# Fitting a nanobody to a bacterial TOBE domain protein

This site on a bacterial TOBE domain protein posed a mixed chemical problem. Aromatic and aliphatic side chains lay among charged groups and exposed backbone, so a binder had to cover greasy surface without leaving polar atoms unpartnered.

Target sequence: MISGSVTRQGIYADKKDICELYIDKDCSHYLPHEHGKKKIININIGTKTYEAGVHETKEGVVWISSVLYERNQKKVKARLVDALAAIGLRKGDPVKIKLNNDGIFSVVR

Starting nanobody: DVQLVESGGGLVQPGGSLRLSCAASESLSSTDILAWYRQGPGEQRELVAVIFSGGVTRYADSVKGRFTISRDNAKNMVYLLMSNLRPEDTAVYYCNRLNQRPWGQGTQVTVSS

A model of the two together, with the target as the first chain:
């Protein structure tokens, strides 16, 4: 089980928060991570599966990008804040992520 | 896209051992997460072993203590050592970066008495 939190990094023009998923330091090795290079995972949030970018700072902080792409529909962007809202998660909330038996991650409440 | 090519499958008797190999088309980062999956007849593809960043491993309960995933970054290879094989281990085995397309053709493992 991977632990993290929903963090606000700014505000979109429509006043929704720009959110990322900050990953607890002791869980970062459960995600692909490399400083300076975006890594890709597949992640279920609610009823949809997304491709999500995973990033790492020089200090080893790992986070999931505010921008998602619906899996199998590369041109369909999604905002992480909207995907999380669909399952009742918002800025400041803790989040849990599990790796499923099909190799796709899932956000769990 | 990194292509992953599986090899080393074959016919083996119950109790036997087999080592599967996975060659990557380009260098894998030590922080990439690699996995072996298997798919038996009429079944969904299931994750059997994962090697995480830093070398931490996780196994499906059905293979714990019998299978070992490893990687050799210098050779750009991932391995699955299978020991004490049973008929229920019969499947096509795939190497992948956690359900990312494209999938390889896989390598058939058949355990038969």
């Amino acid at each position: 089980m991977i632990s993290g939190s929903v963090t606000r990094q700014g505000i979109y023009a429509d006043k929704k928060d720009i959110c990322e998923l900050y990953i607890d330091k002791d869980c970062s090795h459960y995600l692909p991570h490399e400083h300076g290079k975006k890594k890709i995972i597949n992640i279920n949030i609610g009823t949809k599966t997304y491709e999500a970018g995973v990033h790492e700072t020089k200090e080893g902080v790992v986070w999931i990008s505010s921008v998602l792409y619906e899996r199998n529909q590369k041109k369909v962007k999604a905002r992480l804040v909207d995907a999380l809202a669909a399952i009742g998660l918002r800025k400041g909330d803790p989040v849990k992520i599990k790796l499923n038996n099909d190799g796709i991650f899932s956000v769990v409440r | 896209d990194v292509q992953l090519v599986e090899s080393g499958g074959g016919l083996v008797q119950p109790g036997g051992s087999l080592r599967l190999s996975c060659a990557a088309s380009e260098s894998l980062s030590s922080t990439d997460i690699l996995a072996w999956y298997r798919q038996g007849p009429g079944e969904q593809r299931e994750l059997v072993a994962v090697i995480f960043s830093g070398g931490v491993t996780r196994y499906a309960d059905s293979v714990k203590g019998r299978f070992t995933i490893s990687r050799d970054n210098a050779k750009n290879m991932v391995y699955l050592l299978m020991s004490n094989l049973r008929p229920e281990d019969t499947a096509v085995y795939y190497c992948n970066r956690l359900n990312q397309r494209p999938w390889g053709q896989g390598t058939q493992v058949t355990v038969s008495s």

Residues are numbered sequentially along each chain, not by an antibody scheme. All complexes were modeled, and every binding outcome is a prediction rather than a measurement. Each round applied swaps to the template, meaning the best nanobody up to that point.

## Round 1: tyrosine in place of Ile33, threonine in place of Val50

With these swaps, the nanobody was predicted to grip far more loosely than the template. Its Ile33, in CDR1, had rested on the target's Tyr30, Leu31 and Pro32, while its Val50, in CDR2, grazed target Leu99. The variant could not be placed reliably; crowding by the tyrosine ring was one possible cause.

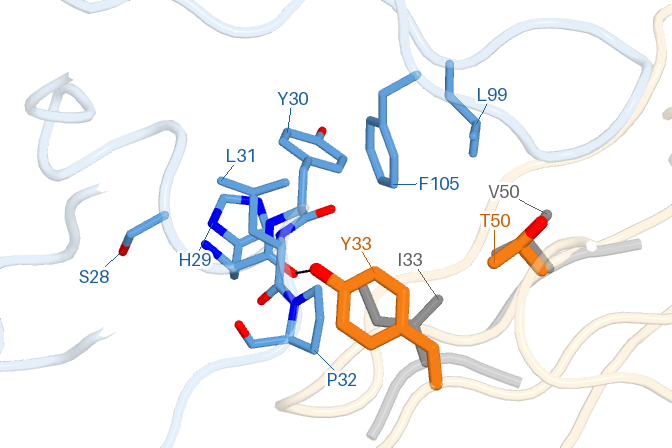
Tyrosine in place of Ile33 and threonine in place of Val50 near target Tyr30, Leu31, Pro32 and Leu99, with old side chains gray, new ones orange and target residues blue. Here and below, any dashes link polar atoms that lie close in one sampled model; only those that persist from model to model count as bonds in the text.

## Round 2: tyrosine in place of both Asn99 and Arg101

The predicted effect of these CDR3 swaps was weaker binding. The nanobody's Asn99 had hydrogen-bonded to target Asn42, Arg71 and Asp102 and lain against Gly103 and Ile104. Tyrosine kept only the backbone bond to Asn42. Replacing the nanobody's Arg101 removed a like charge near target Arg71, but also a bond to target Asn72.

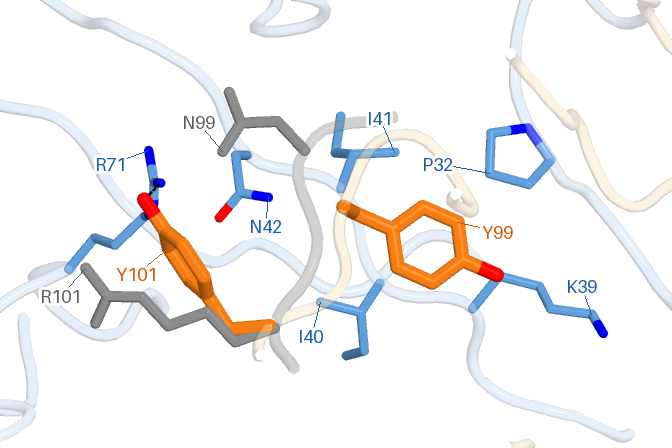
Both tyrosine swaps near target Asn42 and Arg71, with the old binder laid onto the new pose.

## Round 3: serine in place of Asp32

The prediction for this CDR1 swap was unfavorable. The nanobody's Asp32 had formed a salt bridge with target Lys39, which a short, neutral serine could not replace. Contacts with target His29 and Arg71 also suffered, suggesting that the bridge steadied the wider interface.

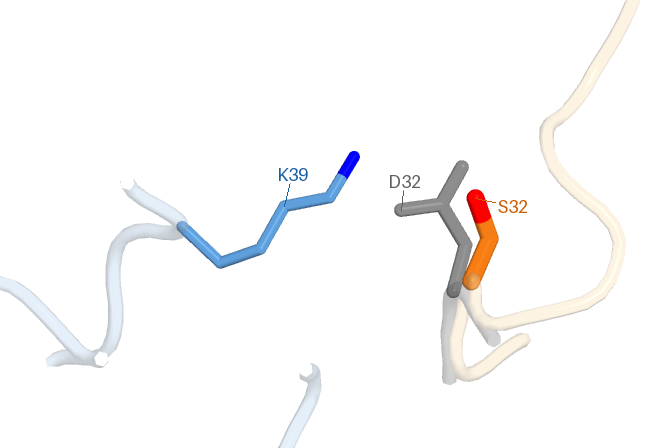
Serine in place of Asp32, with target Lys39.

## Round 4: tyrosine in place of Phe52, glutamine in place of Asn99

With both in place, predicted binding fell. The nanobody's Phe52, in CDR2, had spanned target Tyr30 and Leu99; tyrosine reached only Tyr30. The longer glutamine found new bonds to target Asn42 and Gly103 but gave up Arg71 and Asp102. Either change could have been responsible.

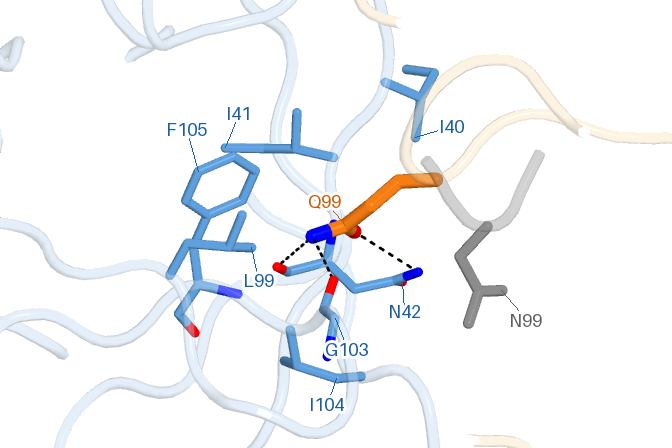
Glutamine in place of Asn99 near target Asn42, Gly103 and Phe105, with the old binder laid onto the new pose.

## Round 5: threonine in place of both Val56 and Asn99

This variant probably bound less strongly, according to the model. Nanobody position 56, in CDR2, only brushed the target either way. The larger change was at 99, where threonine lost all of asparagine's hydrogen bonds and merely leaned on target Phe105.

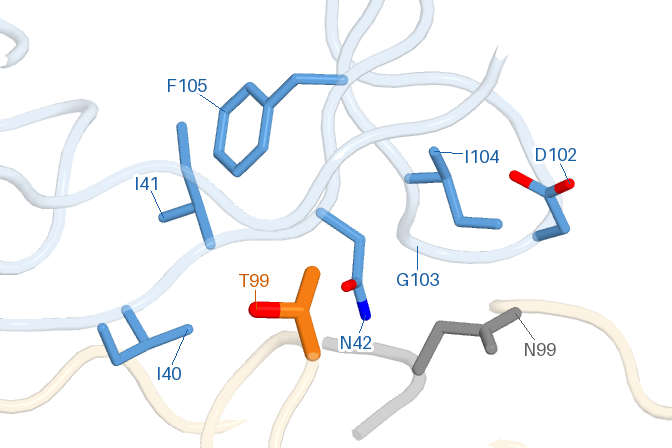
Threonine in place of Asn99 near target Asn42, Asp102 and Phe105.

## Round 6: aspartate in place of Ser29, glutamate in place of Thr31

Introducing these CDR1 swaps weakened the predicted binding. The nanobody's Ser29 had skimmed target Glu34 and Lys39, and aspartate put a negative charge beside Glu34, probably a repulsive one. Glutamate still lay against target His33 but lost threonine's hydrogen bond to its backbone.

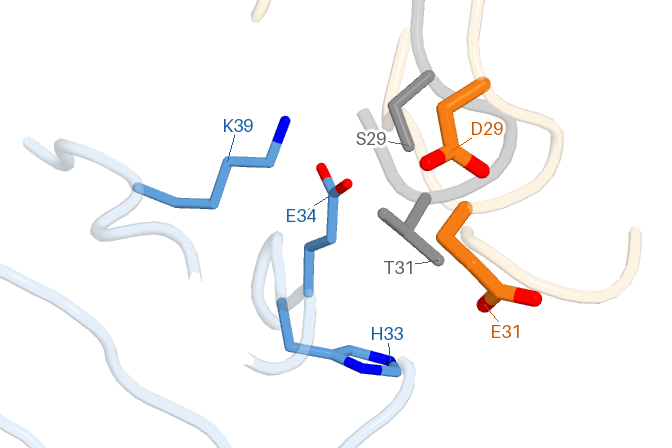
Aspartate in place of Ser29 and glutamate in place of Thr31 near target His33, Glu34 and Lys39.

## Round 7: arginine in place of Gly54, leucine in place of Gln100

Once these were made, the nanobody was expected to grip more tightly. In CDR2, glycine had offered no lasting contact, whereas arginine lay against target His29 and hydrogen-bonded to it. In CDR3, leucine gave up glutamine's bond to the backbone of target Ile40 and only grazed Ile40 and Asn42. Neither swap was tested alone, and both entered the template.

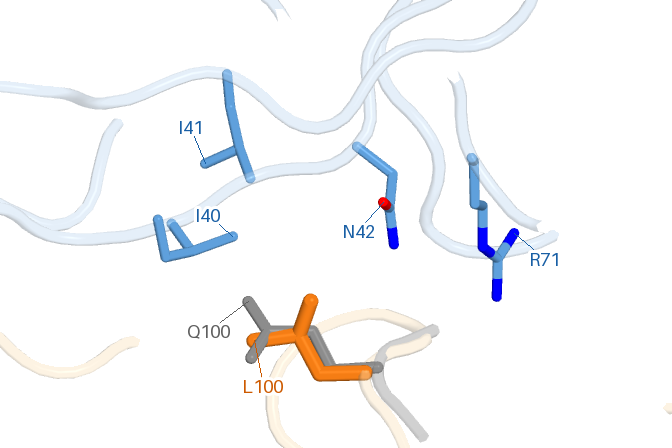
Leucine in place of Gln100 near target Ile40 and Asn42.

## Round 8: isoleucine in place of Leu28, valine in place of Ile33

The predicted effect here was stronger binding. Nanobody position 28 stayed clear of the target. The smaller valine let go of target Tyr30 but kept Leu31 and Pro32, and the nanobody's Thr31 gained a main-chain hydrogen bond with target His33. CDR1 may have settled more snugly, though the credit could not be divided. Both swaps were kept.

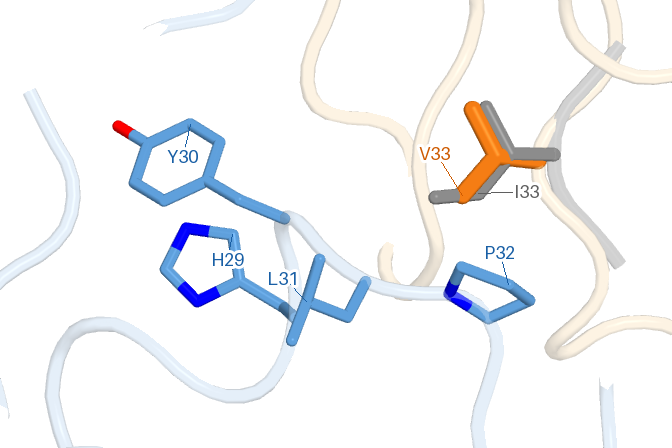
Valine in place of Ile33 near target Tyr30, Leu31 and Pro32.

## Round 9: alanine in place of Phe52, aspartate in place of Asn99

This pair was predicted to be strongly detrimental, and no dependable complex emerged. Alanine removed the ring that had covered target Tyr30 and Leu99. Aspartate, despite its asparagine-like shape, lacks the amide's donor group and may have been repelled by target Asp102.

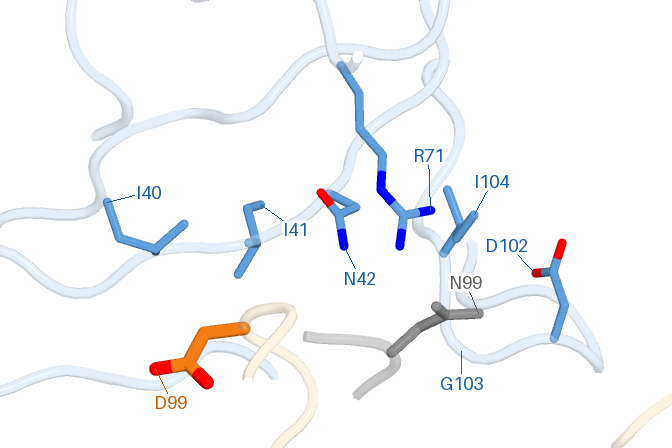
Aspartate in place of Asn99 near target Arg71 and Asp102, with the variant laid onto the earlier design's pose.

## Round 10: phenylalanine in place of Leu98

With this CDR3 swap in place, predicted binding fell steeply. The nanobody's leucine had nestled against target Leu99, Gly103 and Phe105, and the ring traded Gly103 for Pro32. That modest exchange did not explain so large a loss, though a rigid ring may have fitted poorly.

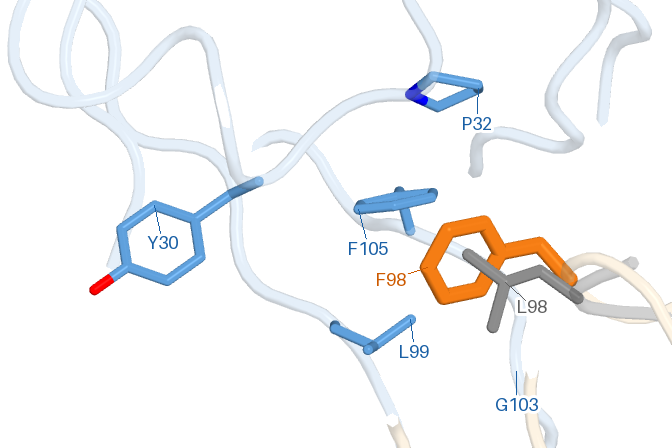
Phenylalanine in place of Leu98 among target Pro32, Leu99, Gly103 and Phe105.

## Round 11: serine in place of Asn99

The model suggested that the serine variant bound less strongly. It retained the backbone bond to target Asn42 but lost Arg71, Asp102 and Ile104. Made alone, this swap showed that the asparagine itself mattered, presumably because a short hydroxyl could not match the amide's reach.

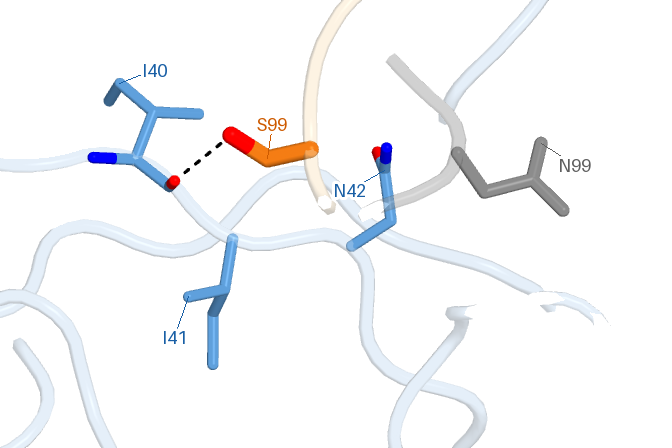
Serine in place of Asn99 near target Ile40 and Asn42, with the old binder laid onto the new pose.

## Round 12: valine in place of Ser53

Introducing this CDR2 swap improved the predicted binding, and it joined the template. Serine had hydrogen-bonded to target His29 and His33. Valine packed against both and bonded to His29 backbone to backbone, so the histidines seemed to reward nonpolar cover. Meanwhile the nanobody's Thr31 exchanged some contact with His33 for bonds to target Glu34 and Lys39.

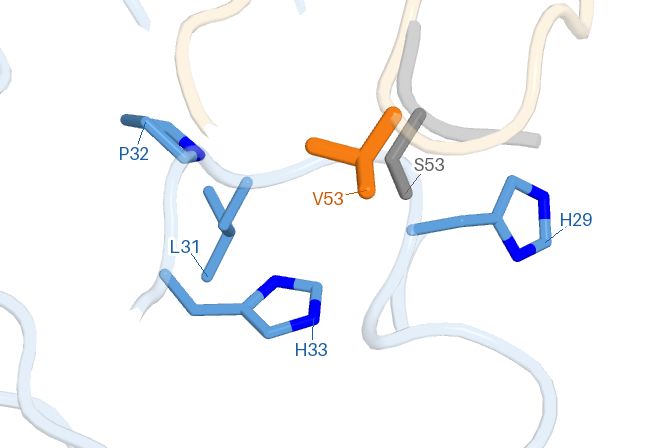
Valine in place of Ser53 near target His29 and His33.

## Round 13: methionine in place of Phe52, lysine in place of Arg101

After these swaps, the nanobody was expected to hold on more loosely. Methionine kept target Tyr30 and reached His29 but left Leu99, perhaps a poor trade for a flat ring. Nanobody position 101 now made no lasting contact as either arginine or lysine.

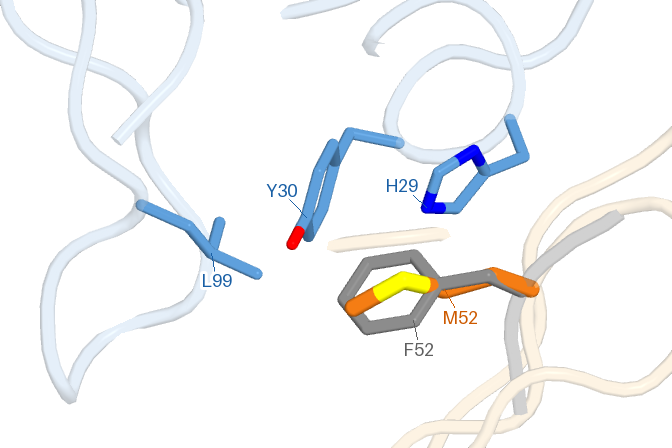
Methionine in place of Phe52 near target His29, Tyr30 and Leu99.

## Round 14: tryptophan in place of Val33, tyrosine in place of Leu100

The predicted result was much weaker binding, with no trustworthy pose. The nanobody's Val33 had sat on target Leu31 and Pro32, and its Leu100 had by now settled on target Ile40. Either large ring might have overfilled the space.

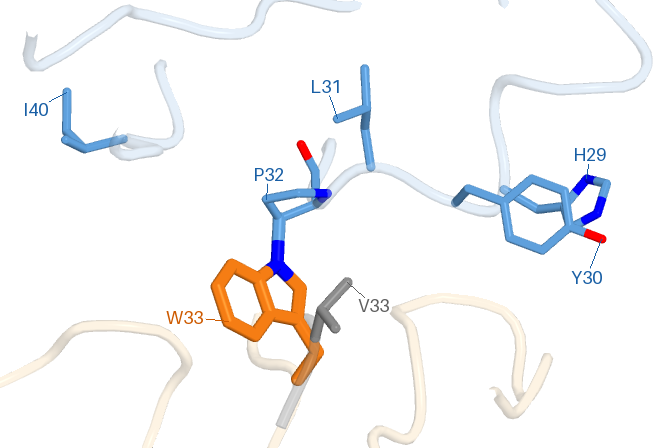
Tryptophan in place of Val33 near target Leu31, Pro32 and Ile40.

## Round 15: tyrosine in place of Phe52, leucine in place of Arg101

The computed verdict on this pair was detrimental. This time tyrosine retained both target Tyr30 and Leu99, and nanobody position 101 remained out of contact. The contacts left the loss unexplained.

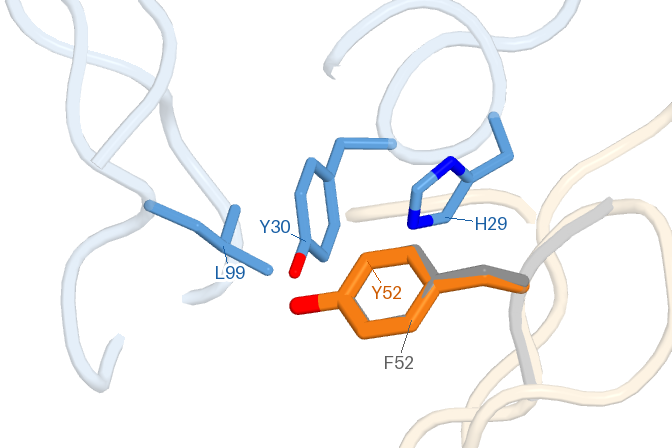
Tyrosine in place of Phe52 near target Tyr30 and Leu99.

## Round 16: glutamate in place of Val33, tyrosine in place of Asn99

With both in place, predicted binding dropped sharply, and the model found no convincing complex. Glutamate would have brought a charge to the target's nonpolar Leu31 and Pro32, while tyrosine removed the amide from the polar network around target Arg71 and Asp102.

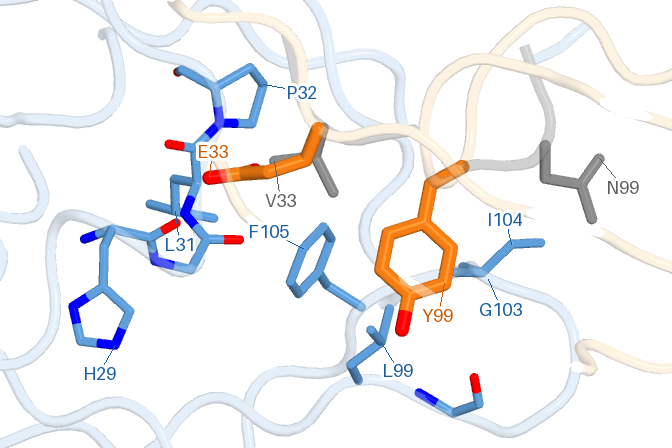
Glutamate in place of Val33 and tyrosine in place of Asn99 near target Leu31, Pro32 and Ile104, with the variant laid onto the earlier design's pose.

## Round 17: lysine in place of Val53, serine in place of Arg58

This CDR2 variant was predicted to bind about as strongly as the template, which stayed unchanged. Lysine preserved valine's contacts with target His29 and His33 and added a bond to the His33 backbone. Serine lost arginine's bond to the backbone of target Leu99. The gain and loss may have canceled, or both may have been minor.

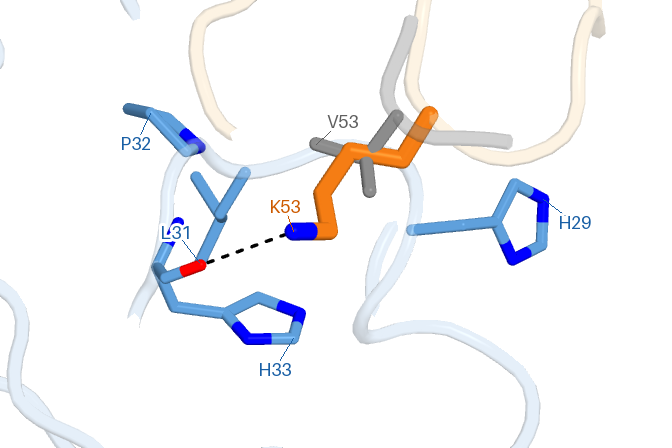
Lysine in place of Val53 near target His29 and His33.

## Round 18: tryptophan in place of Val33

Introduced alone, tryptophan greatly weakened the predicted binding. It kept target Leu31 and Pro32 and reached Phe105, but its neighbors paid. The nanobody's Thr31 lost bonds to target His33 and Lys39, its Leu98 left target Leu99, and its Arg97 came near the like-charged Lys39. The ring apparently acted as a wedge.

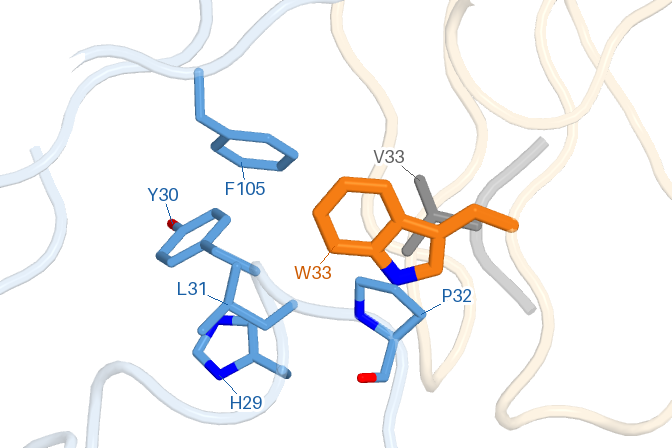
Tryptophan in place of Val33 near target Leu31, Pro32 and Phe105.

## Round 19: valine in place of Asn99

With valine here, the nanobody was expected to grip far more loosely. It touched target Gly103 and Ile104 and kept the backbone bond to Asn42, but the bonds to Arg71 and Asp102 vanished. The nanobody's Leu100 also left target Ile40. Nonpolar packing evidently could not stand in for the amide.

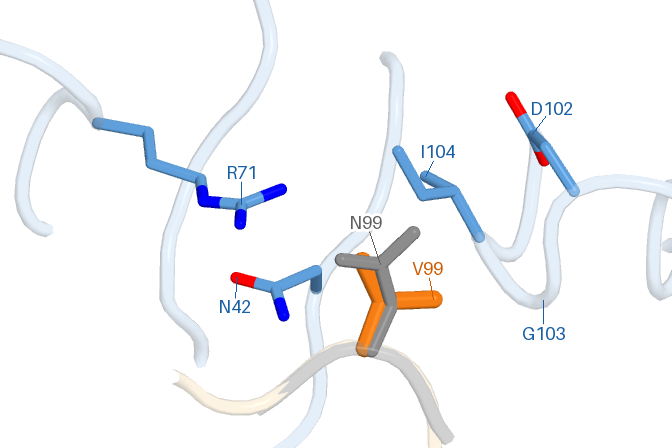
Valine in place of Asn99 near target Asn42, Arg71, Asp102 and Ile104.

## The final design

The best nanobody came from round 12 and was predicted to bind far better than the starting one, with a confidently modeled interface. It carried Ile28, Val33, Val53, Arg54 and Leu100, although neither Ile28 nor Arg54 made a steady target contact in the final model.

Final sequence: DVQLVESGGGLVQPGGSLRLSCAASESISSTDVLAWYRQGPGEQRELVAVIFVRGVTRYADSVKGRFTISRDNAKNMVYLLMSNLRPEDTAVYYCNRLNLRPWGQGTQVTVSS

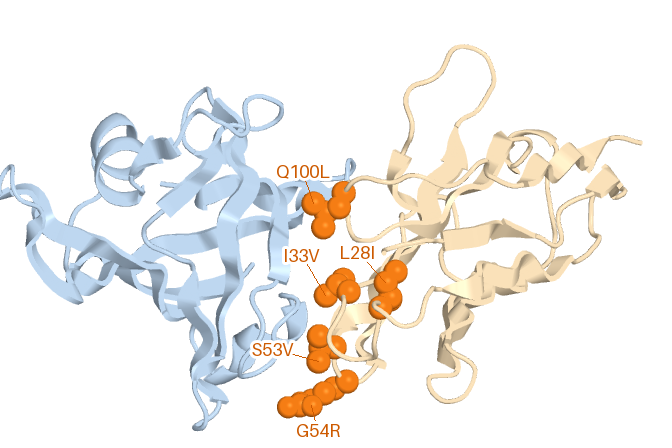
The final complex, with the target pale blue, the binder pale orange and side chains that differ from the start as orange spheres.

## What this target wants from a binder

The predictions favored keeping the nanobody's polar anchors: an acidic Asp32 facing target Lys39, Thr31 bonding to target His33, Glu34 and Lys39, and Asn99 linking target Asn42, Arg71 and Asp102. Every variant that replaced Asn99 fared worse.

Around these, they favored nonpolar side chains of measured size. The nanobody's Val33 suited target Leu31 and Pro32, its Leu98 suited target Leu99 and Phe105, and its Val53 covered the two target histidines, as lysine also could. Its Phe52 bridged target Tyr30 and Leu99, though that residue was never swapped alone, and its Leu100 rested on target Ile40. The nanobody's framework residues Tyr37 and Leu47, both untested, held target Asp102 and Asn101.

The predictions argued most clearly against bulky rings at nanobody positions 33 and 98 and against losing the charge at 32 or the amide at 99. Paired swaps also cautioned against acids facing the target's Glu34 or its Leu31–Pro32 patch. Extra contacts were no bargain when they displaced neighboring ones.